# Reading an antibody interface, swap by swap

The target is a DUF2442 domain-containing protein from Bacteroidota: MNTLNKETDKKSNDSIDRLIFEQKLRIKTLHIDKDLDLLLLIFNNGNVLKVKLSDYPRLKEADNSQLLDWQLINGGVGIHWGSLDEDLSLKGFIKTSALNKMMRNLMGQDNDESFVV

The starting antibody Fv, numbered sequentially along its heavy (H:) and light (L:) chains: VH: DVQLQESGPSLVKPSQTLSLTCSVTGDSIKNKVWSWIRKFPGNRLEYMGYVFTPRYPFYNPSLKSRISITRDTSKNQYYLDLNSVTTEDTATYYCANLSLGYWGQGTLVTVSA VL: DIVLTQSPATLSVTPGNSVSLSCRASQSVIDFFHWYQQKSHESPRLLIKYVSTRASGIPSRFRGRGRGTRFRLSINSVETEDFGMYFCQQGLELPDTFGGGTKLEIK

This is the structural model for those sequences.
């Protein structure tokens, strides 16, 4: 691992790590709506992160019974789907969501209310 | 500066629906979860549920299909409906955002014939 | 549901003395555990969040500690404004649950 990659990862990780470990951001529960391509993460501070199921290949291909078979990891630092053998971290959700929002903004497609049911 | 205020009837007859409104000022109710909690005589507190959007609420299983929590973002309000009430539903009802520490003043609802 | 058991139910104290309140959870809540105060004719007020972090405006005489299933709230040198009800709350698993309360009253 070269020094530049470590510094870049350290910067990003420090910001998100502060949210998770200093400010104790955790997934408290979630809602899944396959028809709307939606995974809603409800956080312990009452905020919500909206995630596309289709951004995650194993979730995209899963049926409803497989999607409902989830458990929180370590009080909400991640989610485990037992029947899919899939673990996704809160940190990963935040990173992916921030990148996707930046891409939508660059393409002029950002509408923060239109994708909430 | 965020304030929550309950409104609704103080007396409801058994078998009727208890309907309450929470008016929120000082912040938007969008993109956050908002809860109802009740306190029974004898100081027992019960978490009733939350609403985020109309499609994605949480309801305490102890209340089963009797409870509905909805919202109206244009009025910055959210609502509690509790069906088929009995005298055991007599309580002080609070709207709240627990994670932020915001509570309404509470409204006593008495269920009596 | 996670059951929270508070003790004692009533605690009588002379102002200036110190007290400690206990709350036990039926299973671990990690550190997703909070304390509330409720005075007569007032709404609940968040005192301590995440076991030990005082909420904004809460005096340093209020201190929380614990981990997992056993938690305590200490009030050093109780003041007359501290009398009232105290509730513990877990926020790890829905539905959130509360303890039965401890009434702090003047001796």
């Amino acid at each position: 691992m070269n020094t530049l990659n470590k510094e870049t990862d350290k910067k990003s990780n420090d910001s998100i790590d502060r949210l998770i470990f200093e400010q104790k951001l955790r997934i408290k529960t979630l809602h899944i709506d396959k028809d709307l391509d939606l995974l809603l993460l409800i956080f312990n501070n009452g905020n919500v992160l909206k995630v596309k199921l289709s951004d995650y290949p194993r979730l995209k291909e899963a049926d409803n019974s497989q999607l409902l078979d989830w458990q929180l990891i370590n009080g909400g630092v991640g989610i485990h789907w037992g029947s899919l053998d899939e673990d996704l971290s809160l940190k990963g959700f935040i990173k992916t969501s921030a990148l996707n929002k930046m891409m939508r903004n660059l393409m002029g497609q950002d509408n923060d209310e239109s994708f909430v049911v | 500066d965020v304030q929550l205020q309950e409104s609704g009837p103080s007396l409801v007859k058994p078998s009727q629906t208890l309907s309450l409104t929470c008016s929120v000022t000082g912040d938007s109710i969008k993109n956050k979860v908002w809860s109802w909690i009740r306190k029974f005589p004898g100081n027992r507190l019960e978490y009733m549920g939350y609403v985020f959007t109309p499609r994605y609420p949480f309801y305490n299983p102890s209340l089963k299909s009797r409870i509905s929590i909805t919202r109206d973002t244009s009025k910055n309000q959210y609502y509690l409906d509790l069906n088929s009430v009995t005298t055991e539903d007599t309580a002080t009802y609070y709207c709240a955002n627990l994670s932020l520490g915001y509570w309404g003043q509470g409204t006593l609802v008495t269920v009596s014939a | 549901d996670i059951v929270l058991t508070q003790s004692p139910a009533t605690l009588s104290v002379t102002p200036g003395n110190s007290v400690s309140l206990s709350c036990r959870a039926s299973q671990s809540v990690i550190d997703f555990f909070h304390w509330y105060q409720q005075k007569s004719h007032e709404s609940p007020r968040l005192l301590i969040k995440y076991v030990s972090t005082r909420a904004s405006g809460i005096p340093s005489r209020f201190r929380g500690r614990g981990r997992g299933t056993r938690f305590r709230l200490s009030i050093n040198s109780v003041e007359t404004e501290d009398f009232g009800m105290y509730f513990c709350q877990q926020g790890l698993e829905l539905p959130d649950t509360f303890g039965g309360g401890t009434k702090l009253e003047i001796k």

Every structure here is a computer model, and every effect on binding is predicted from such models rather than measured.

## CDR-H2 and its partner loops

Q: What happens when H:Tyr50Gln, H:Pro54Leu and H:Tyr56His enter CDR-H2 together?

A: Computed binding goes down sharply against the template, the best design so far, which here is the starting antibody. In the template, H:Tyr50 hydrogen-bonds to target His31. H:Tyr56 lies against target His31, Asp33, Leu38 and Leu40 and hydrogen-bonds to that aspartate, while H:Pro54 makes no consistent contact. The new design has no reliable docked structure. Losing both tyrosines is a plausible cause, but the three swaps cannot be separated.

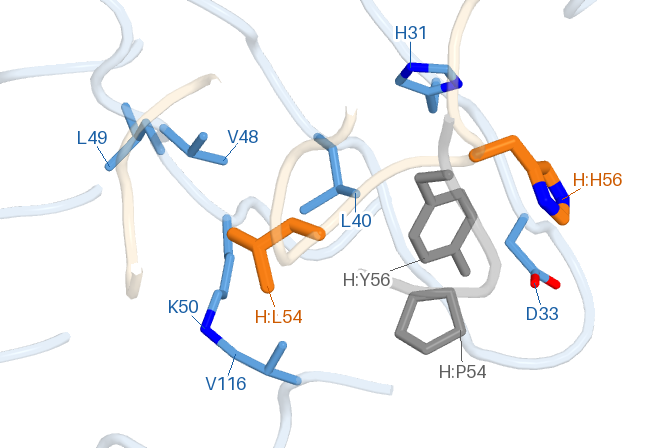
H:Tyr56His and H:Pro54Leu are overlaid on the template's pose near target His31, Asp33, Leu40 and Val48, with old side chains gray, new ones orange and target residues blue. Only one of the repeated predictions is pictured each time, with dashes for its possible hydrogen bonds; some don't hold up in repeat predictions, and the text doesn't count them.

Q: How does H:Tyr50Trp fare alone, keeping the position aromatic?

A: It is computed to be strongly unfavorable. Tryptophan lacks the hydroxyl that tyrosine offers target His31, and the design cannot be placed on the target with confidence. An aromatic ring is apparently not enough, and the wider indole may be hard to fit.

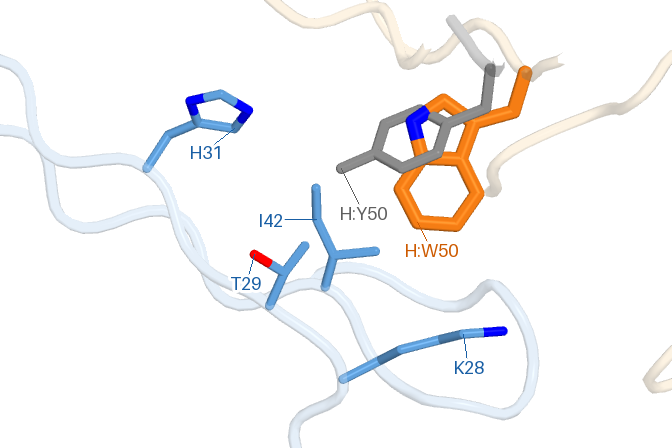
H:Tyr50Trp is shown with target Lys28, Thr29, His31 and Ile42.

Q: What about H:Val33Phe in CDR-H1, H:Arg55Ala in CDR-H2 and L:Ile30Asn in CDR-L1?

A: This design underperforms in silico by a wide margin. H:Val33 normally rests on target Ile42 and Gly46, with a backbone hydrogen bond to the latter. H:Arg55 forms a salt bridge with target Asp33 and leans on Leu36, while L:Ile30 only grazes target Asn74 and Gly75. No dependable complex emerges after the swaps. Crowding by phenylalanine or loss of the charge pair could each contribute.

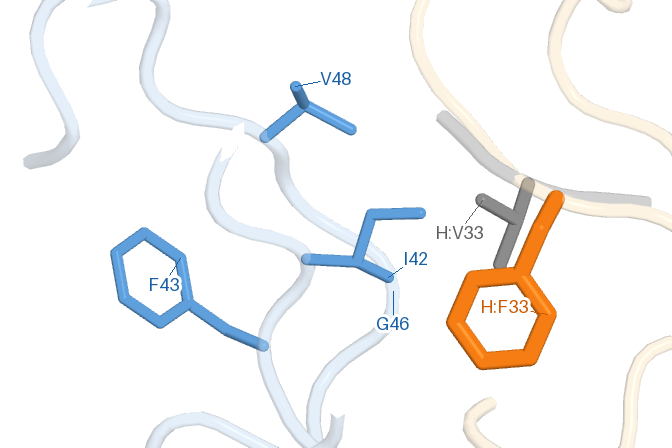
H:Val33Phe appears beside target Ile42, Phe43, Gly46 and Val48.

Q: Back in CDR-H2, what does H:Tyr50Arg do?

A: The predicted effect is strongly negative, and the binding geometry becomes uncertain. Arginine can donate hydrogen bonds, but it brings charge and flexibility where a neutral, rigid ring meets target His31. Taken with glutamine and tryptophan, this suggests that the site suits tyrosine's particular shape and hydroxyl placement.

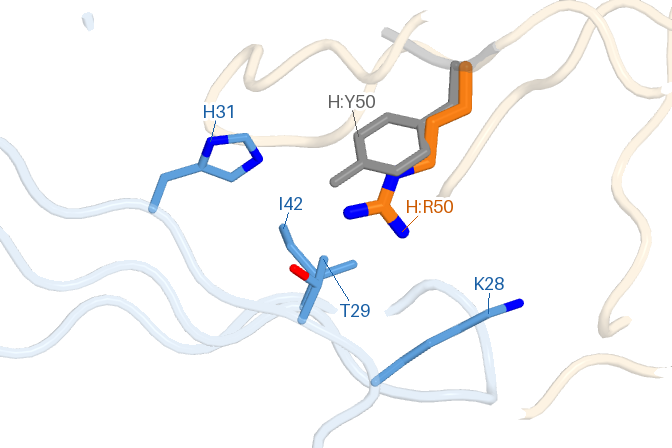
H:Tyr50Arg is overlaid on the template's pose near target Lys28, Thr29, His31 and Ile42.

## CDR-L1 and accompanying swaps

Q: Suppose H:Tyr56Leu joins L:Phe32Ile in CDR-L1 and L:Tyr50His in CDR-L2. Which way does the prediction move?

A: Computed binding goes down steeply. Leucine cannot make the hydrogen bond from H:Tyr56 to target Asp33. The design also replaces the ring of L:Phe32, which rests against target Arg26, and that of L:Tyr50, which contacts target Lys24 and hydrogen-bonds to Asn44. With no trustworthy pose, it is unclear which loss matters most.

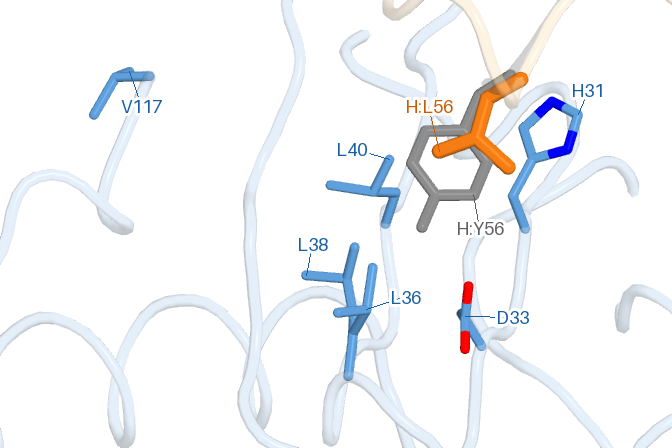
H:Tyr56Leu is drawn among target His31, Asp33, Leu36, Leu38 and Leu40.

Q: What comes of pairing H:Asn31Gly in CDR-H1 with L:Phe32Glu?

A: The pair is computed to be favorable, and both swaps enter the template. Where L:Phe32 lies against target Arg26, L:Glu32 instead contacts Asn44 and hydrogen-bonds to it, a natural role for a carboxylate beside an amide. H:Gly31 still brushes target Gly46 and Val48, though no longer Asn47.

There are costs: H:Val33 loses its packing and backbone bond with target Gly46, and L:Tyr50 loses its hydrogen bond to target Asn44. The glutamate's new bond may outweigh these, but neither swap is tested alone.

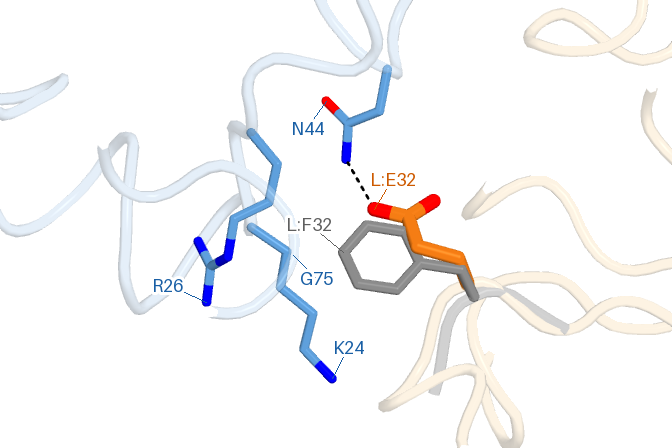
L:Phe32Glu is shown with target Lys24, Arg26, Asn44 and Gly75.

Q: Two positions away in CDR-L1, what is the effect of L:Ile30Tyr?

A: Computed binding goes up, and the swap is kept. Isoleucine hardly reaches the target loop at Asn74 and Gly75, whereas tyrosine settles against both residues. Glycine leaves its backbone accessible, so a longer, flat side chain probably finds a surface to cover there.

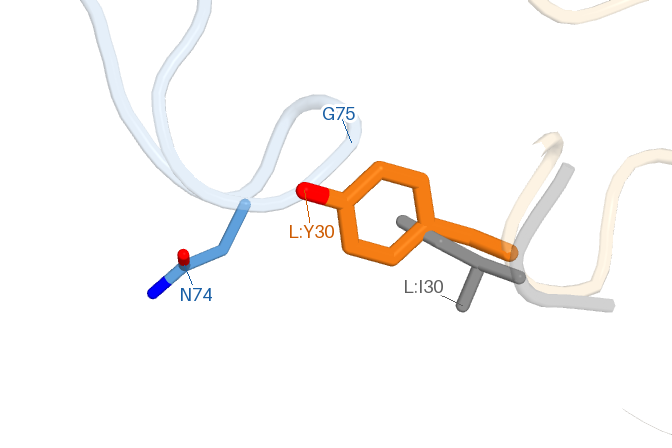
L:Ile30Tyr appears next to target Asn74 and Gly75.

## Around target Asp33 and Lys28

Q: How does the template respond to a charge reversal in CDR-H2, H:Arg55Glu?

A: The predicted effect is large and negative. Arginine's salt bridge to target Asp33 and its contact with Leu36 disappear, and glutamate finds no lasting partner. H:Tyr56 also stops packing against target Asp33, and L:Gly91 loses its backbone hydrogen bond to target Lys28. Repulsion between the two carboxylates may unsettle the wider interface.

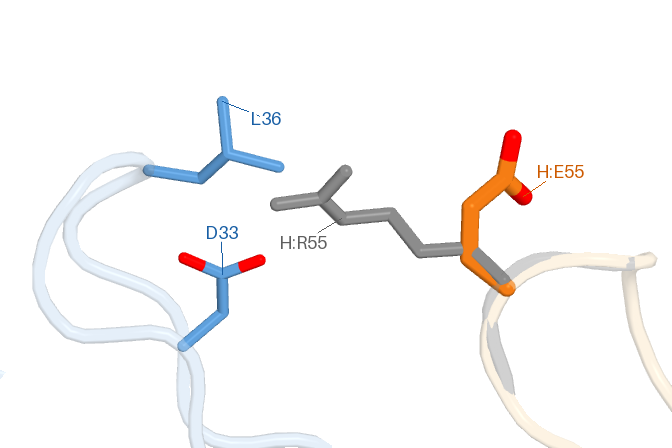
H:Arg55Glu is drawn with target Asp33 and Leu36.

Q: And a positive charge next door, with H:Tyr56Arg?

A: This swap is computed to be highly unfavorable, leaving no convincing bound arrangement. Arginine could in principle pair with target Asp33. Tyrosine, however, already hydrogen-bonds to that residue while covering His31, Leu38 and Leu40. This partly hydrophobic patch seems to need a broad ring with a polar tip, which also fits the earlier histidine and leucine designs.

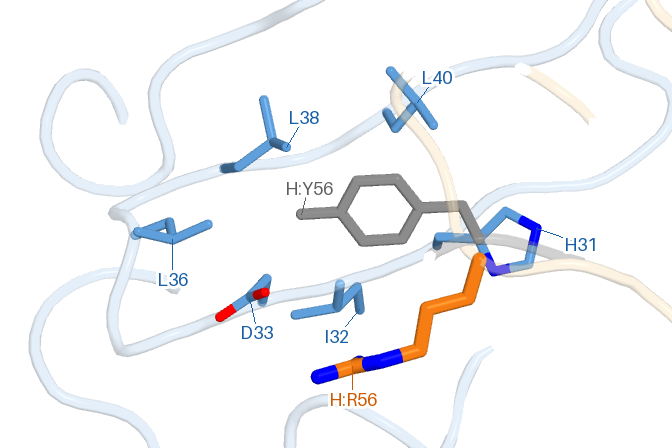
H:Tyr56Arg is superimposed on the template's pose by target His31, Asp33, Leu38 and Leu40.

Q: In CDR-L3, what follows from L:Gly91Asp?

A: Computed binding goes down a long way. Glycine hydrogen-bonds to target Lys28 through its backbone, and with aspartate the complex is no longer modelled reliably. An acid near a lysine sounds attractive, but there may be no room for a side chain, or the loop may need glycine's conformational freedom.

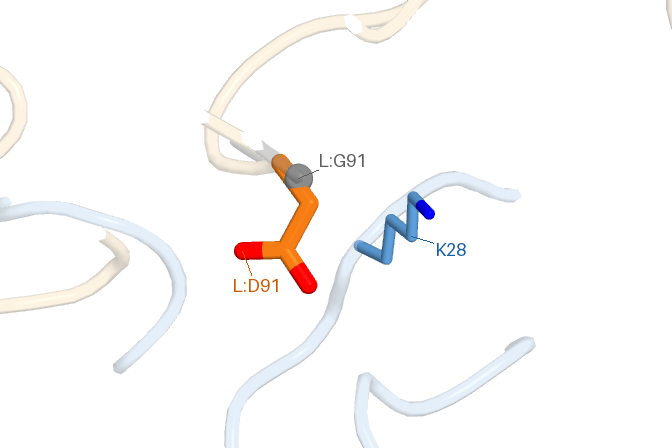
L:Gly91Asp is shown beside target Lys28.

## The target's strands and their borders

Q: How do H:Phe52Leu and H:Pro57Leu in CDR-H2 perform alongside L:Glu32Asp?

A: The design underperforms the template in silico. H:Leu52 keeps phenylalanine's contact with target Val48 but trades Leu40 for Ile42. H:Leu57, like proline, only skims target His31, and H:Arg55 loses its packing against target Leu36. L:Asp32, one methylene shorter than glutamate, gives up the hydrogen bond to target Asn44 and scarcely reaches it. That shortening is a reasonable suspect, though it is not isolated.

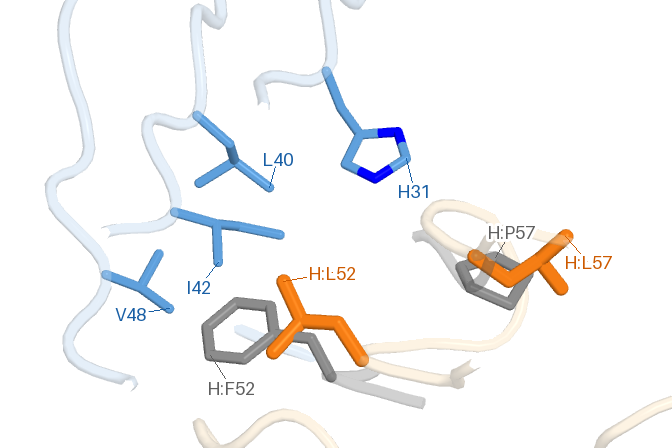
H:Phe52Leu and H:Pro57Leu appear with target His31, Leu40, Ile42 and Val48.

Q: What if H:Phe52Leu comes instead with L:Asp31Glu in CDR-L1?

A: The predicted effect is positive, and this becomes the template. H:Leu52 again sits on target Ile42 and Val48, an aliphatic match, and L:Glu31 preserves aspartate's salt bridge with target Lys24. Elsewhere, H:Lys30 gains contact with target Val117, while H:Tyr56 loses contact with target Leu38. These exchanges do not clearly explain the gain or assign it to either swap.

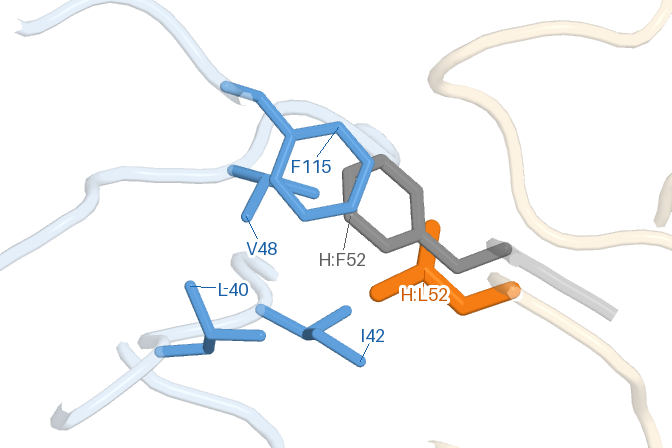
H:Phe52Leu is drawn near target Leu40, Ile42, Val48 and Phe115.

## The CDR3 loops and the heavy-chain rim

Q: Where does H:Tyr56Arg lead when combined with H:Ser99Lys in CDR-H3?

A: The combination is computed to be very unfavorable, with no well-defined pose. It removes tyrosine's packing and its bond to target Asp33, and puts a long, charged chain where a small serine meets target Asn45. Since H:Tyr56Arg alone is damaging in an earlier template, little can be concluded about the lysine.

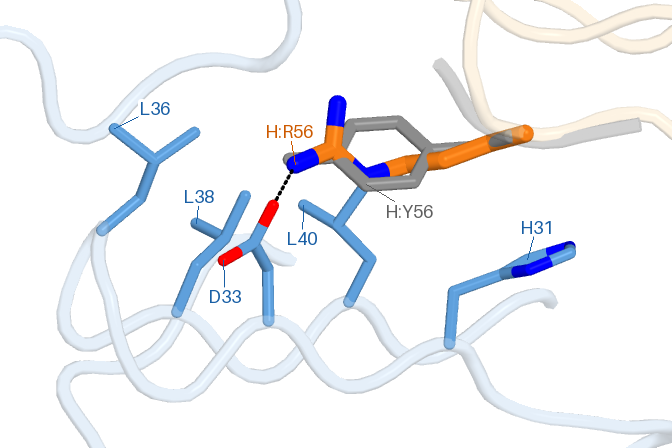
H:Tyr56Arg is shown among target His31, Asp33, Leu36, Leu38 and Leu40.

Q: What does the single swap L:Leu94Arg bring to CDR-L3?

A: Computed binding goes down. Leucine lies against target Lys28 and Thr29. Arginine keeps the threonine contact and adds a hydrogen bond to it, but no longer packs against the lysine, which also loses its bond to the L:Gly91 backbone. A positive charge beside target Lys28 probably costs more than the new bond returns.

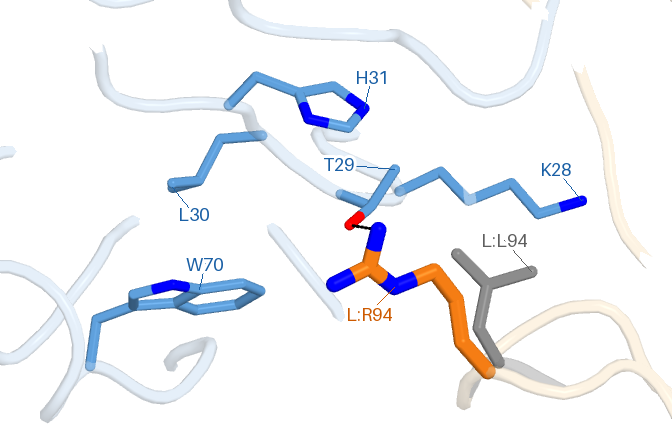
L:Leu94Arg appears with target Lys28, Thr29, Leu30, His31 and Trp70.

Q: How about H:Gly31Ser and L:Tyr30Phe in the CDR1 loops, plus L:Asp96Ala in CDR-L3?

A: In silico, this design greatly underperforms, and its placement is unresolved. Serine adds bulk where glycine lightly touches target Gly46, Val48 and Val117. Phenylalanine removes the hydroxyl from the ring facing target Asn74 and Gly75. Alanine cannot form aspartate's salt bridge with target Lys28, which seems the likeliest cause, although the other swaps may share responsibility.

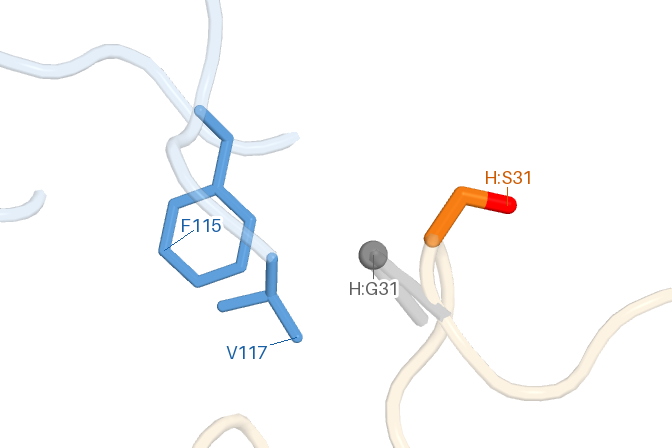
H:Gly31Ser is overlaid on the template's pose near target Phe115 and Val117.

Q: What results when H:Pro57Leu accompanies two CDR-H3 swaps, H:Ser99Ala and H:Gly101Asp?

A: The design outperforms the template in silico, and all three swaps carry forward. Their own contacts explain little: H:Leu57 still just grazes target His31, H:Ala99 meets target Asn45 as serine does, and position H:101 has no regular target partner either way.

The changes lie elsewhere. H:Leu98 now presses against target Lys28 and Gly46, and H:Tyr56 regains target Leu38, while L:Tyr50 loses a hydrogen bond to the backbone of target Asn44. The swaps may act indirectly, by adjusting how the loops sit.

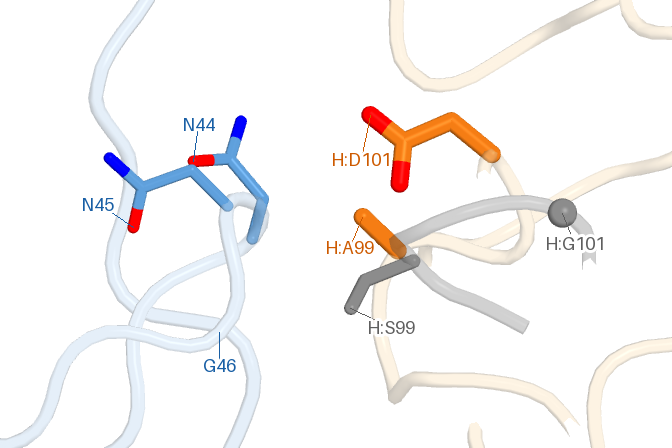
H:Ser99Ala and H:Gly101Asp are drawn with target Asn44, Asn45 and Gly46.

Q: What do H:Lys30Ser in CDR-H1 and H:Thr53Ser in CDR-H2 do together?

A: The predicted effect is about neutral, so the template stays. In this template neither original residue holds a steady contact, and afterward H:Ser30 still has none, while H:Ser53 merely brushes target Val117. Both positions appear peripheral.

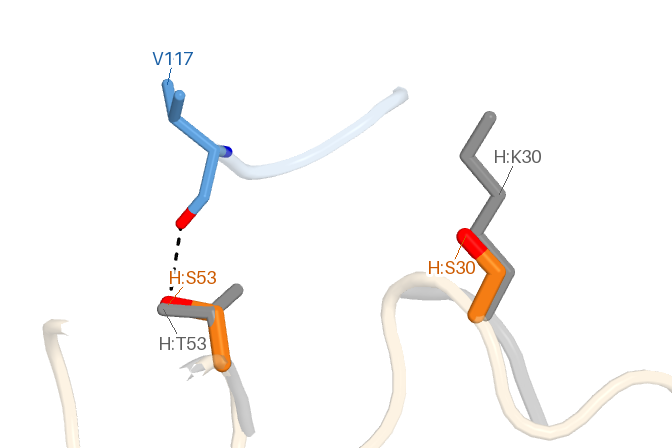
H:Thr53Ser and H:Lys30Ser are shown with target Val117.

## The whole interface

The best design carries H:Asn31Gly, H:Phe52Leu, H:Pro57Leu, H:Ser99Ala, H:Gly101Asp, L:Ile30Tyr, L:Asp31Glu and L:Phe32Glu. It far outperforms the starting antibody in silico, and its interface is modelled with confidence.

Its sequence is: VH: DVQLQESGPSLVKPSQTLSLTCSVTGDSIKGKVWSWIRKFPGNRLEYMGYVLTPRYLFYNPSLKSRISITRDTSKNQYYLDLNSVTTEDTATYYCANLALDYWGQGTLVTVSA VL: DIVLTQSPATLSVTPGNSVSLSCRASQSVYEEFHWYQQKSHESPRLLIKYVSTRASGIPSRFRGRGRGTRFRLSINSVETEDFGMYFCQQGLELPDTFGGGTKLEIK

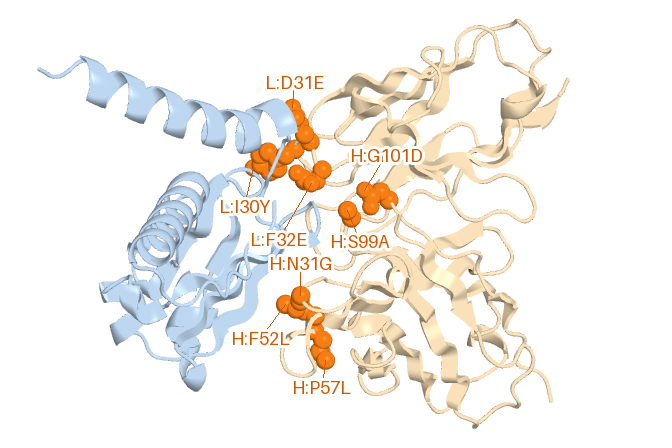
The final complex shows the target in pale blue and the binder in pale orange, with side chains that differ from the start as orange spheres.

On the heavy chain, the predictions favor tyrosines at H:50 and H:56, which combine packing on the target's strands with hydrogen bonds to His31 and Asp33, and arginine at H:55 to pair with that aspartate. Moderately sized hydrophobic residues, H:Val33 and H:Leu52, suit target Ile42 and Val48. In CDR-H3, H:Leu98 covers target Lys28 and Gly46, and a small residue at H:99 meets target Asn45.

On the light chain, they favor tyrosine at L:30 against target Asn74 and Gly75, an acid at L:31 for target Lys24, and glutamate at L:32 to reach target Asn44, with L:Tyr50 packing alongside. Target Lys28 is best served by the backbone of L:Gly91, the nonpolar side chain of L:Leu94 and the negative charge of L:Asp96.

The predictions argue against replacing either of those heavy-chain tyrosines, facing target Asp33 with an acid, or putting aspartate at L:91 or arginine at L:94. Near this target's charged residues, they favor a complementary charge only where it preserves the existing packing and backbone hydrogen bonds.